# Nanobody substitutions against the spore protein Tlp

A lone histidine sat among the isoleucines and charged side chains of a helical site on the target, the small, acid-soluble spore protein Tlp from Bacillales.

Target sequence: MTNRRPSPDDRSDNVEKLQENVQNTIRNIEKSHDAYEFSTDKEKELLRQKNEKREAAIEGMREEIKDEAEDH

Starting nanobody (VHH): QVQLQESGGGLVQSGGSLRLSCAASRNSSSIPWMGWYRQAPGNQRELVASIFRDVLTFYVDSVKGRFTISRDIAENTVYLQMNSLNPEDTAVYYCKGMVRERGEFLFYWGKGTQVTVSS

Structure prediction before any mutation:
């Protein structure tokens, strides 16, 4: 297996896809907020936990975008 | 509770520019995400651009290359620089903020500011 390093075009697409994934994740947090009003206490706790994971995922994608910009 | 106030709207000629501002109330603690939406007459409100913290931006295709979102973290203010405006950009522009409070995310809307682009 050779040539595993992404090309410059792959890195441009990767940043754009990460930006889209971040916005999609924000949209999912929005949907959970809209559902929150109609949720039981147990359901609210599950949504909170899921949103914590979503926040961590956004932060990881933010770090990946910063790595792509500084790659040498 | 956060209050959002938009400003900078108005009437501009086609090809012109406007800069919108959205200021969050001084009592907000953390607003990790802010976005601009717009609603033209007869249409649903749609996302235009967003920013997570101070660097992670997103734009819809129809405004890429013409609009720039930016943010002043110290002032809790987001900006939308709109260049090369055309009549299809005419809409009420709304600011939306995602605020982190007590382990939860809450969303707030501003009241909107009108942008009108004449031919």
């Amino acid at each position: 297996m050779t040539n595993r390093r992404p090309s410059p075009d792959d890195r441009s697409d990767n940043v754009e896809k990460l930006q889209e994934n971040v916005q999609n994740t924000i949209r999912n947090i929005e949907k959970s907020h809209d559902a929150y009003e109609f949720s039981t206490d147990k359901e609210k706790e599950l949504l909170r936990q899921k949103n914590e994971k979503r926040e961590a995922a956004i932060e990881g994608m933010r770090e990946e975008i910063k790595d792509e910009a500084e790659d040498h | 509770q956060v209050q959002l106030q938009e400003s900078g709207g108005g009437l501009v000629q086609s090809g012109g520019s406007l800069r919108l501002s959205c200021a969050a109330s001084r009592n907000s603690s953390s607003i990790p995400w802010m976005g601009w939406y717009r609603q033209a007459p007869g249409n649903q409100r749609e996302l235009v651009a967003s920013i997570f913290r101070d660097v992670l931006t997103f734009y819809v295709d129809s405004v890429k290359g013409r609009f720039t979102i930016s943010r002043d973290i110290a002032e809790n203010t987001v900006y939308l620089q709109m260049n090369s405006l055309n009549p299809e950009d005419t809409a009420v522009y709304y600011c939306k903020g995602m605020v982190r409070e007590r382990g939860e995310f809450l969303f707030y809307w501003g009241k909107g500011t009108q942008v009108t682009v004449s031919s």

All structures and outcomes here were computed rather than measured, and real binding may differ. Numbering runs sequentially along each chain, not by an antibody scheme. Each variant was made from, and compared with, the working design, meaning the best nanobody so far.

## L to V at position 106

In CDR3, L to V at position 106 was predicted to be harmless. Both side chains only grazed the target's H33, so there was probably little to lose. The working design kept leucine.

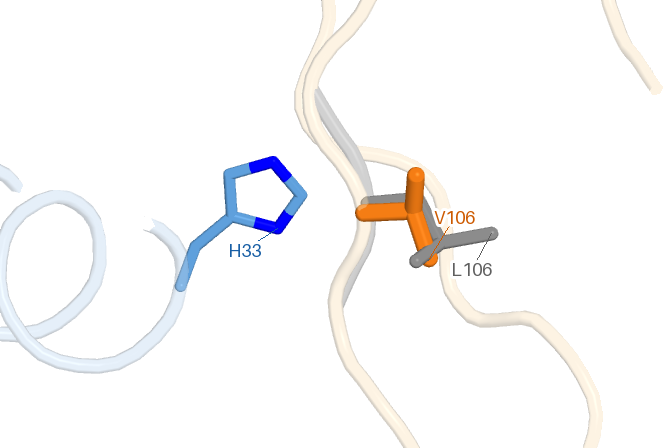
L to V at position 106 beside target H33, with the old side chain gray, the new one orange and target residues blue. Throughout, dashed lines are the polar contacts of just the one model drawn; the description keeps to bonds found in a majority of the models.

## M to L at position 98, F to G at position 107

Together, M to L at position 98 and F to G at position 107 were expected to reduce affinity, and were dropped. In CDR3, methionine had covered the target's I26 and I29, and phenylalanine its I29, E30 and H33. The variant could not be placed reliably. Losing the ring plausibly left a gap, but neither substitution was isolated.

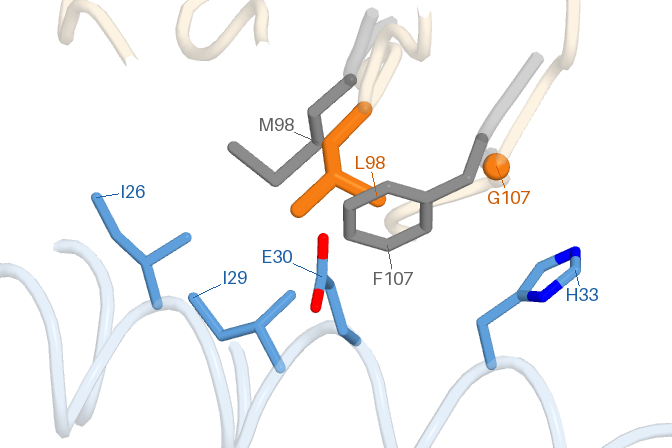
M to L at position 98 and F to G at position 107, with target I26, I29, E30 and H33.

## F to Y at position 58

Predicted binding was essentially unchanged by F to Y at position 58, in CDR2. Either ring lay against the target's E20 and Q23, and the hydroxyl added no contact. Phenylalanine stayed.

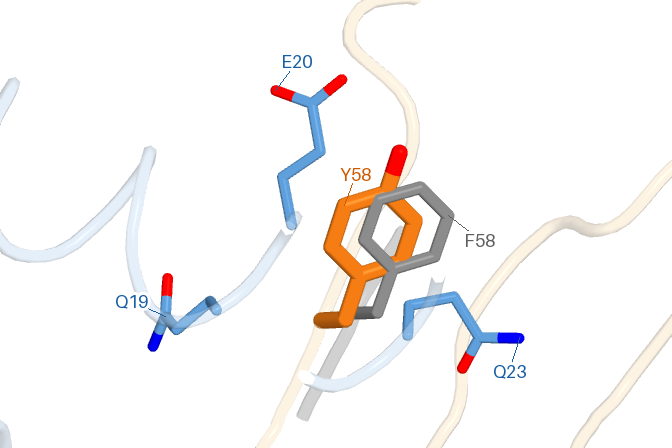
F to Y at position 58, with target Q19, E20 and Q23.

## F to Y at position 52

F to Y at position 52, also in CDR2, was predicted to improve binding. Phenylalanine had rested on the target's I58 and R62. Tyrosine kept both, reached I26 and E59, and hydrogen-bonded to E59, whose carboxylate is a natural partner for a hydroxyl. Elsewhere, the binder's E104 gained packing and a salt bridge with target R48, which may have contributed. Y52 entered the working design.

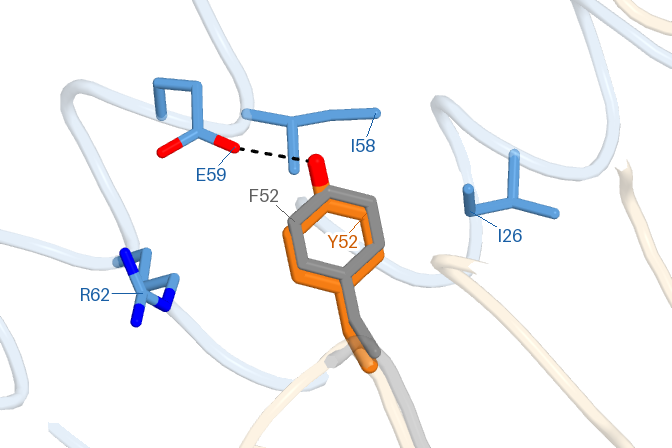
F to Y at position 52, with target I26, I58, E59 and R62.

## E to W at position 104

E to W at position 104 left expected affinity about the same. This CDR3 residue traded its salt bridge with the target's R48 for packing across Y36, K44 and R48, while the binder's F105 and F107 picked up target N51 and I26, respectively. Broader contact perhaps just offset the lost charge pair. Glutamate was retained.

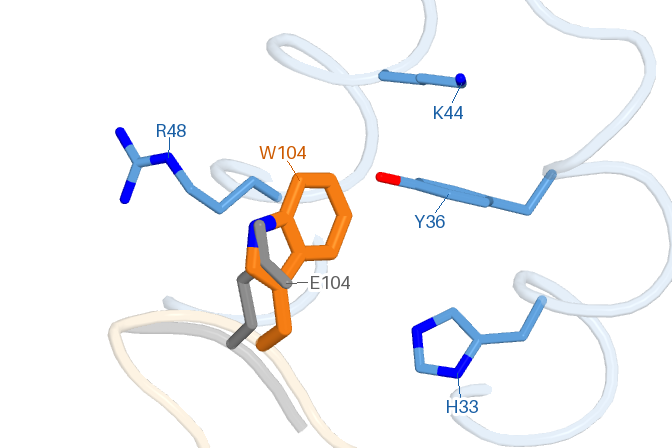
E to W at position 104, with target Y36, K44 and R48.

## R to L at position 53, F to W at position 58

Combining R to L at position 53 with F to W at position 58 was predicted to be harmless. Leucine still touched the target's R62, shedding both arginine's like-charge approach to it and the salt bridge to E59. Tryptophan kept the packing on target E20 and Q23 and added a hydrogen bond to E20. Gains and losses may have cancelled, and neither substitution was kept.

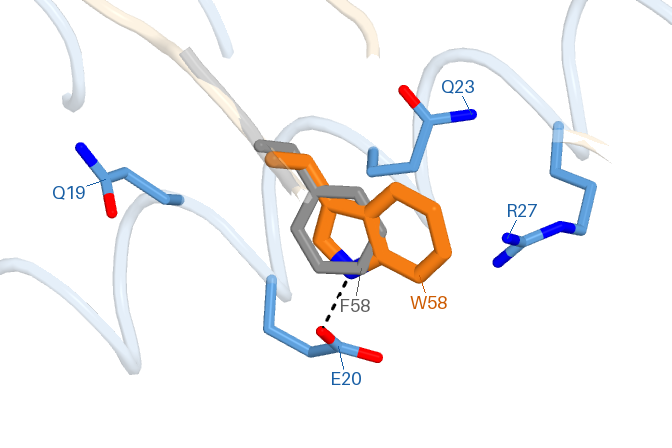
F to W at position 58, with target Q19, E20, Q23 and R27.

## F to W at position 107

F to W at position 107 made no appreciable difference to predicted binding. The larger ring held the target's I29, E30 and H33 and extended to I26, while the binder's E104 lost its packing on target R48. There was apparently room for tryptophan, but phenylalanine remained.

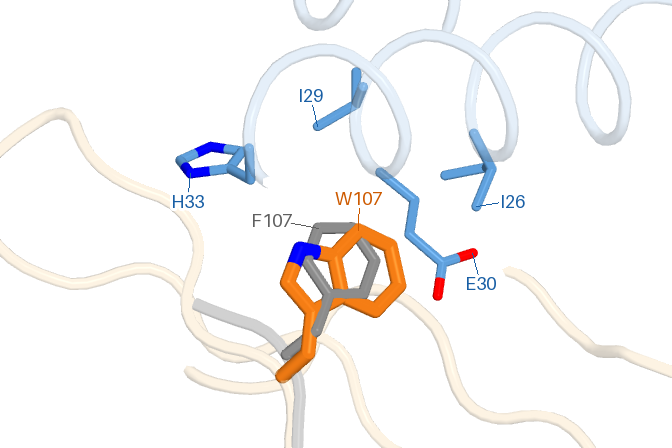
F to W at position 107, with target I26, I29, E30 and H33.

## W to N at position 33

In CDR1, W to N at position 33 was predicted to destabilize the complex. Tryptophan had hydrogen-bonded to the target's Q23 while leaning on I26. The variant gave no dependable pose, but asparagine presumably lacked the reach and nonpolar surface to do both jobs. Tryptophan stayed.

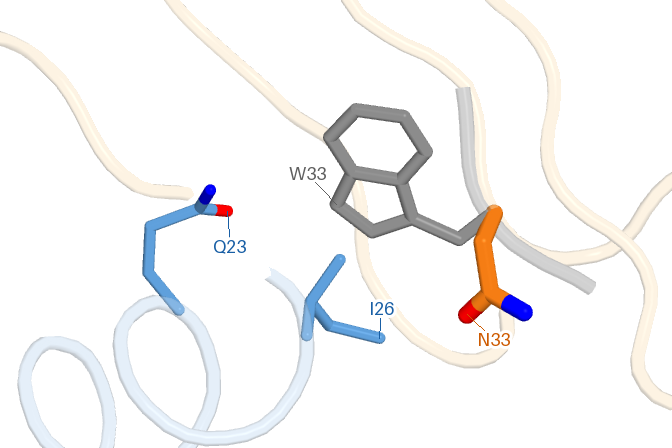
W to N at position 33, laid onto the earlier design's pose, with target Q23 and I26.

## Y to T at position 52

Predicted binding was weaker with Y to T at position 52. Tyrosine had spanned the target's I26, I58, E59 and R62. The variant's placement was uncertain, though threonine was probably too short to fill that space or bring its hydroxyl to E59. The working design kept tyrosine.

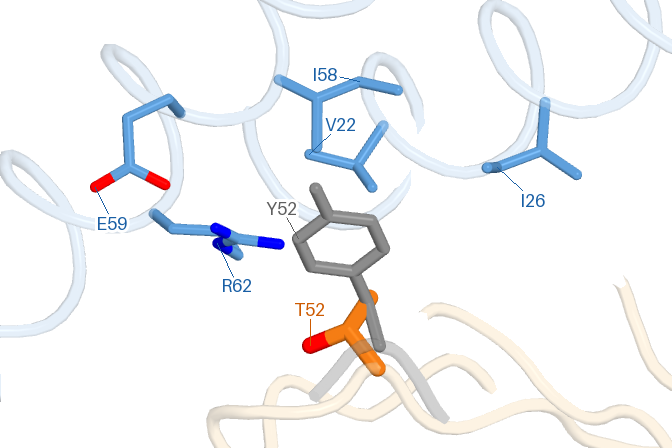
Y to T at position 52, with target I26, I58, E59 and R62.

## G to L at position 103

G to L at position 103, in CDR3, was predicted to be neutral and was not adopted. Glycine had hardly reached the target's R48. Leucine settled against it, but the binder's E104 stopped packing there, suggesting that one contact simply replaced another.

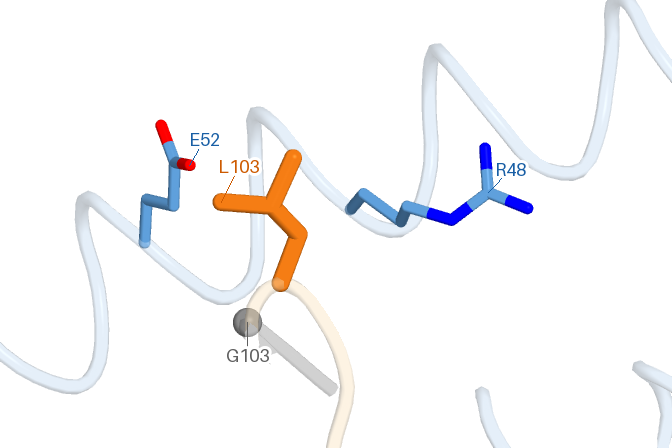
G to L at position 103, with target R48 and E52.

## R to S at position 53, F to R at position 107

The pairing of R to S at position 53 with F to R at position 107 was predicted to be harmful, and was discarded. It removed the arginine that bridged to the target's E59 and put a charge where a ring had covered target I29, E30 and H33. No trustworthy pose emerged. The earlier tolerance of leucine at position 53 pointed toward position 107, without settling the matter.

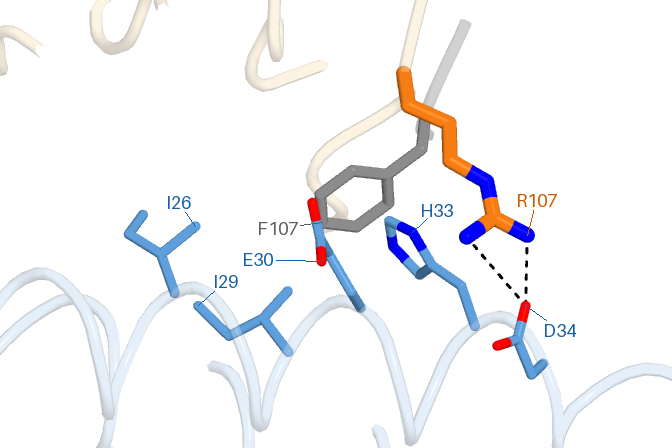
F to R at position 107, with target I26, I29, E30, H33 and D34.

## F to Y at position 107

F to Y at position 107 was expected to reduce affinity sharply. Phenylalanine had fitted against the target's I29, E30 and H33, whereas this variant could not be positioned with confidence. Burying a hydroxyl without a partner can be costly, but with tryptophan tolerated, the contacts did not explain so large a loss. Phenylalanine stayed.

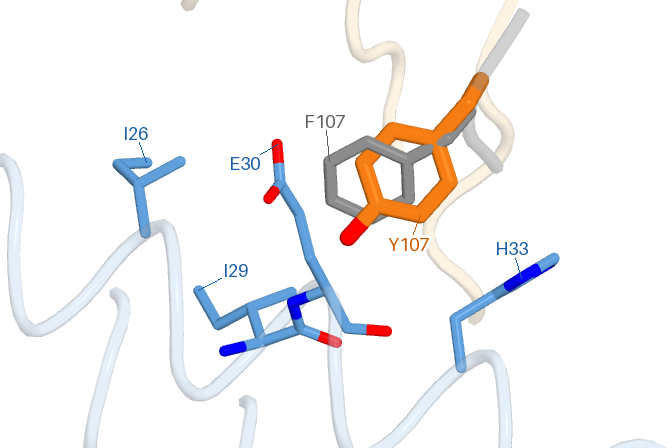
F to Y at position 107, with target I26, I29, E30 and H33.

## L to H at position 56

Expected affinity held steady with L to H at position 56, in CDR2. Histidine kept leucine's contacts with the target's R62 and I65 but lost V22, and some packing shifted elsewhere. The V22 contact therefore seemed dispensable, though leucine was retained.

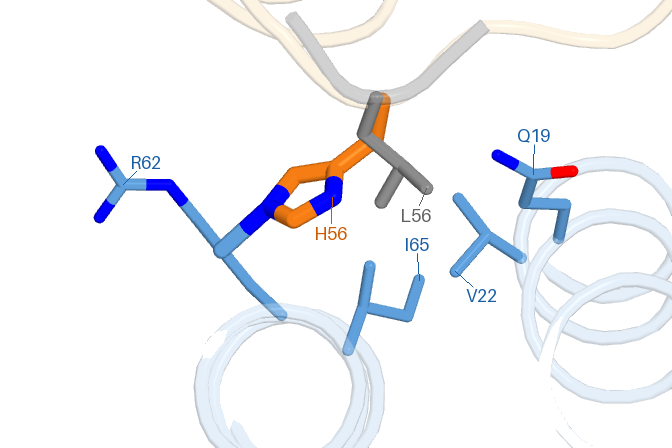
L to H at position 56, with target V22, R62 and I65.

## R to K at position 100, F to L at position 105

In CDR3, R to K at position 100 and F to L at position 105 were jointly predicted to stabilize the complex. Lysine preserved the salt bridge to the target's E55 and also packed against it. Leucine, like phenylalanine, touched target I29 and E55 and made a backbone hydrogen bond to H33, so a ring seemed unnecessary.

Elsewhere, the binder's Y37 gained a hydrogen bond to target E30 and its F107 reached target I26, while its E104 lost the salt bridge to target R48. Both substitutions were carried forward, and neither could be credited alone.

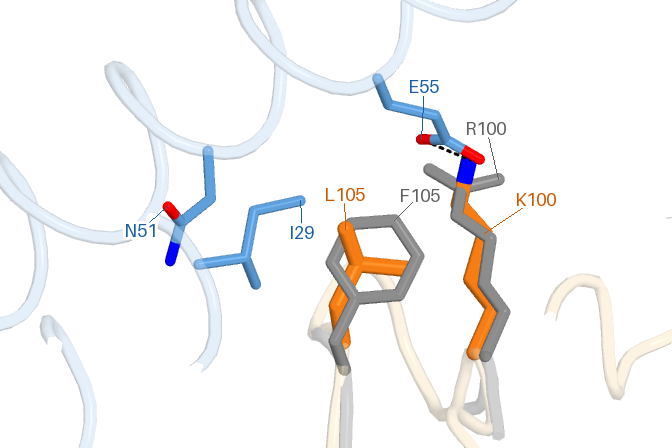
R to K at position 100 and F to L at position 105, with target I29, N51 and E55.

## F to N at position 107

Predicted binding was far weaker after F to N at position 107, which was rejected. The ring had lain across the target's I26, I29, E30 and H33. No reliable pose was found, but a small amide would probably cover those isoleucines poorly.

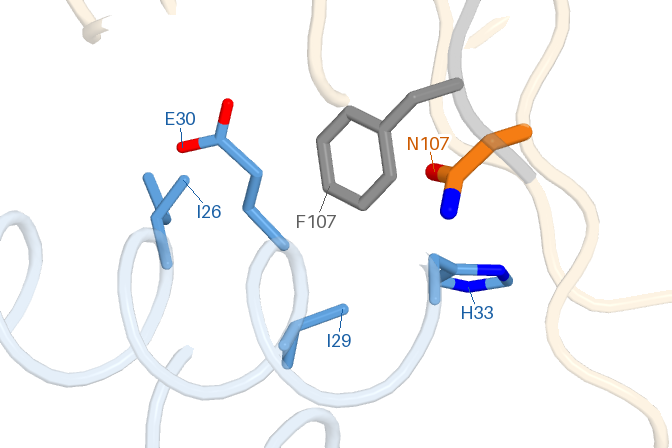
F to N at position 107, with target I26, I29, E30 and H33.

## F to L at position 107

F to L at position 107 was predicted to impair binding. Leucine still met the target's E30 and H33 but lost I26 and I29, and new packing of the binder's K96 on target E30 apparently did not compensate. Hydrophobicity without the ring's reach seemed insufficient, and phenylalanine remained.

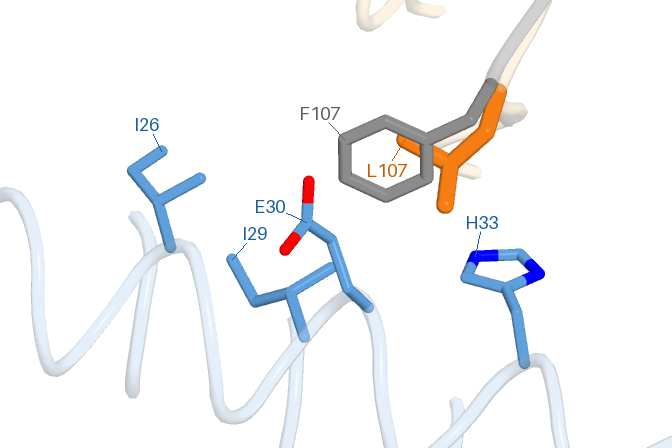
F to L at position 107, with target I26, I29, E30 and H33.

## Y to L at position 52

Y to L at position 52 was expected to reduce affinity. Of tyrosine's contacts with the target's I58, E59 and R62, leucine kept only I58, and the hydrogen bond to E59 disappeared. Taken with phenylalanine and threonine, this suggested that ring and hydroxyl worked together. Tyrosine stayed.

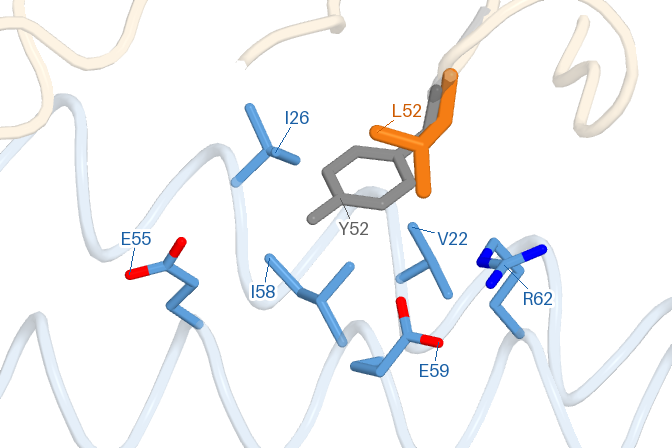
Y to L at position 52, with target I58, E59 and R62.

## V to D at position 55

V to D at position 55, in CDR2, was predicted to be helpful. Valine had made no consistent contact, whereas aspartate formed salt bridges with the target's R62 and K66. These lay about one helical turn apart, which probably let a single carboxylate engage both. D55 joined the working design.

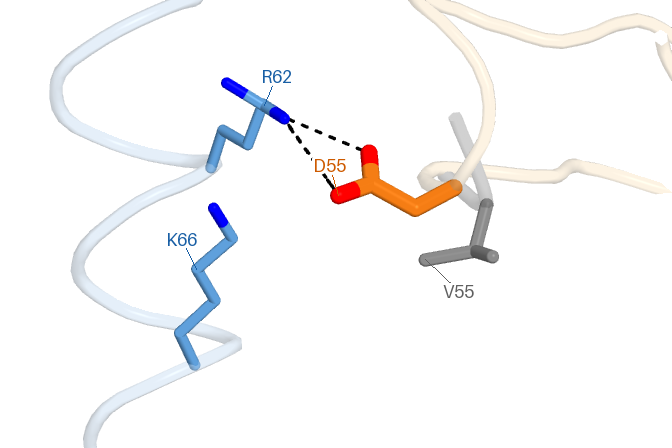
V to D at position 55, with target R62 and K66.

## The final design and its interface

The best design overall combined F to Y at position 52, V to D at position 55, R to K at position 100 and F to L at position 105. Its predicted binding was far stronger than the starting nanobody's, although the interface was modelled with only moderate confidence.

Final sequence: QVQLQESGGGLVQSGGSLRLSCAASRNSSSIPWMGWYRQAPGNQRELVASIYRDDLTFYVDSVKGRFTISRDIAENTVYLQMNSLNPEDTAVYYCKGMVKERGELLFYWGKGTQVTVSS

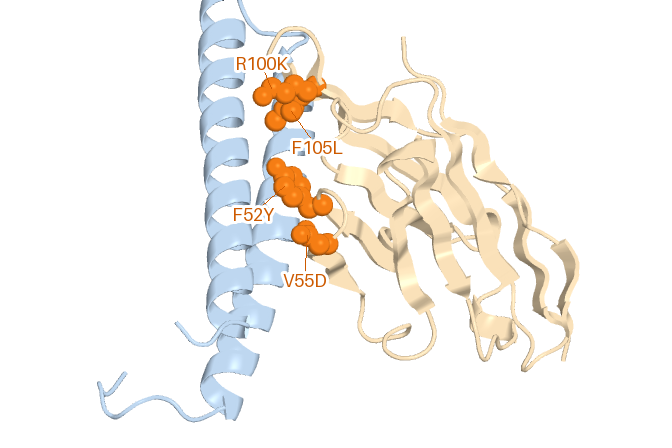
The whole final complex, with the target pale blue, the binder pale orange and side chains that differ from the start as orange spheres.

The predictions favored a binder that covered the target's I26 and I29 with large nonpolar side chains: tryptophan at position 33, which also bonded to target Q23, and phenylalanine or tryptophan at position 107. The binder's M98 shared that patch but was never changed alone. Around it, they favored partners for the target's charges: tyrosine at position 52 for E59, aspartate at position 55 for R62 and K66, and lysine at position 100 for E55, together with leucine at position 105.

Binder positions 56, 58, 103, 104 and 106 accepted the substitutions tried without predicted gain. The predictions argued against shrinking the aromatic side chains at positions 33, 52 and 107, and especially against tyrosine or asparagine at position 107.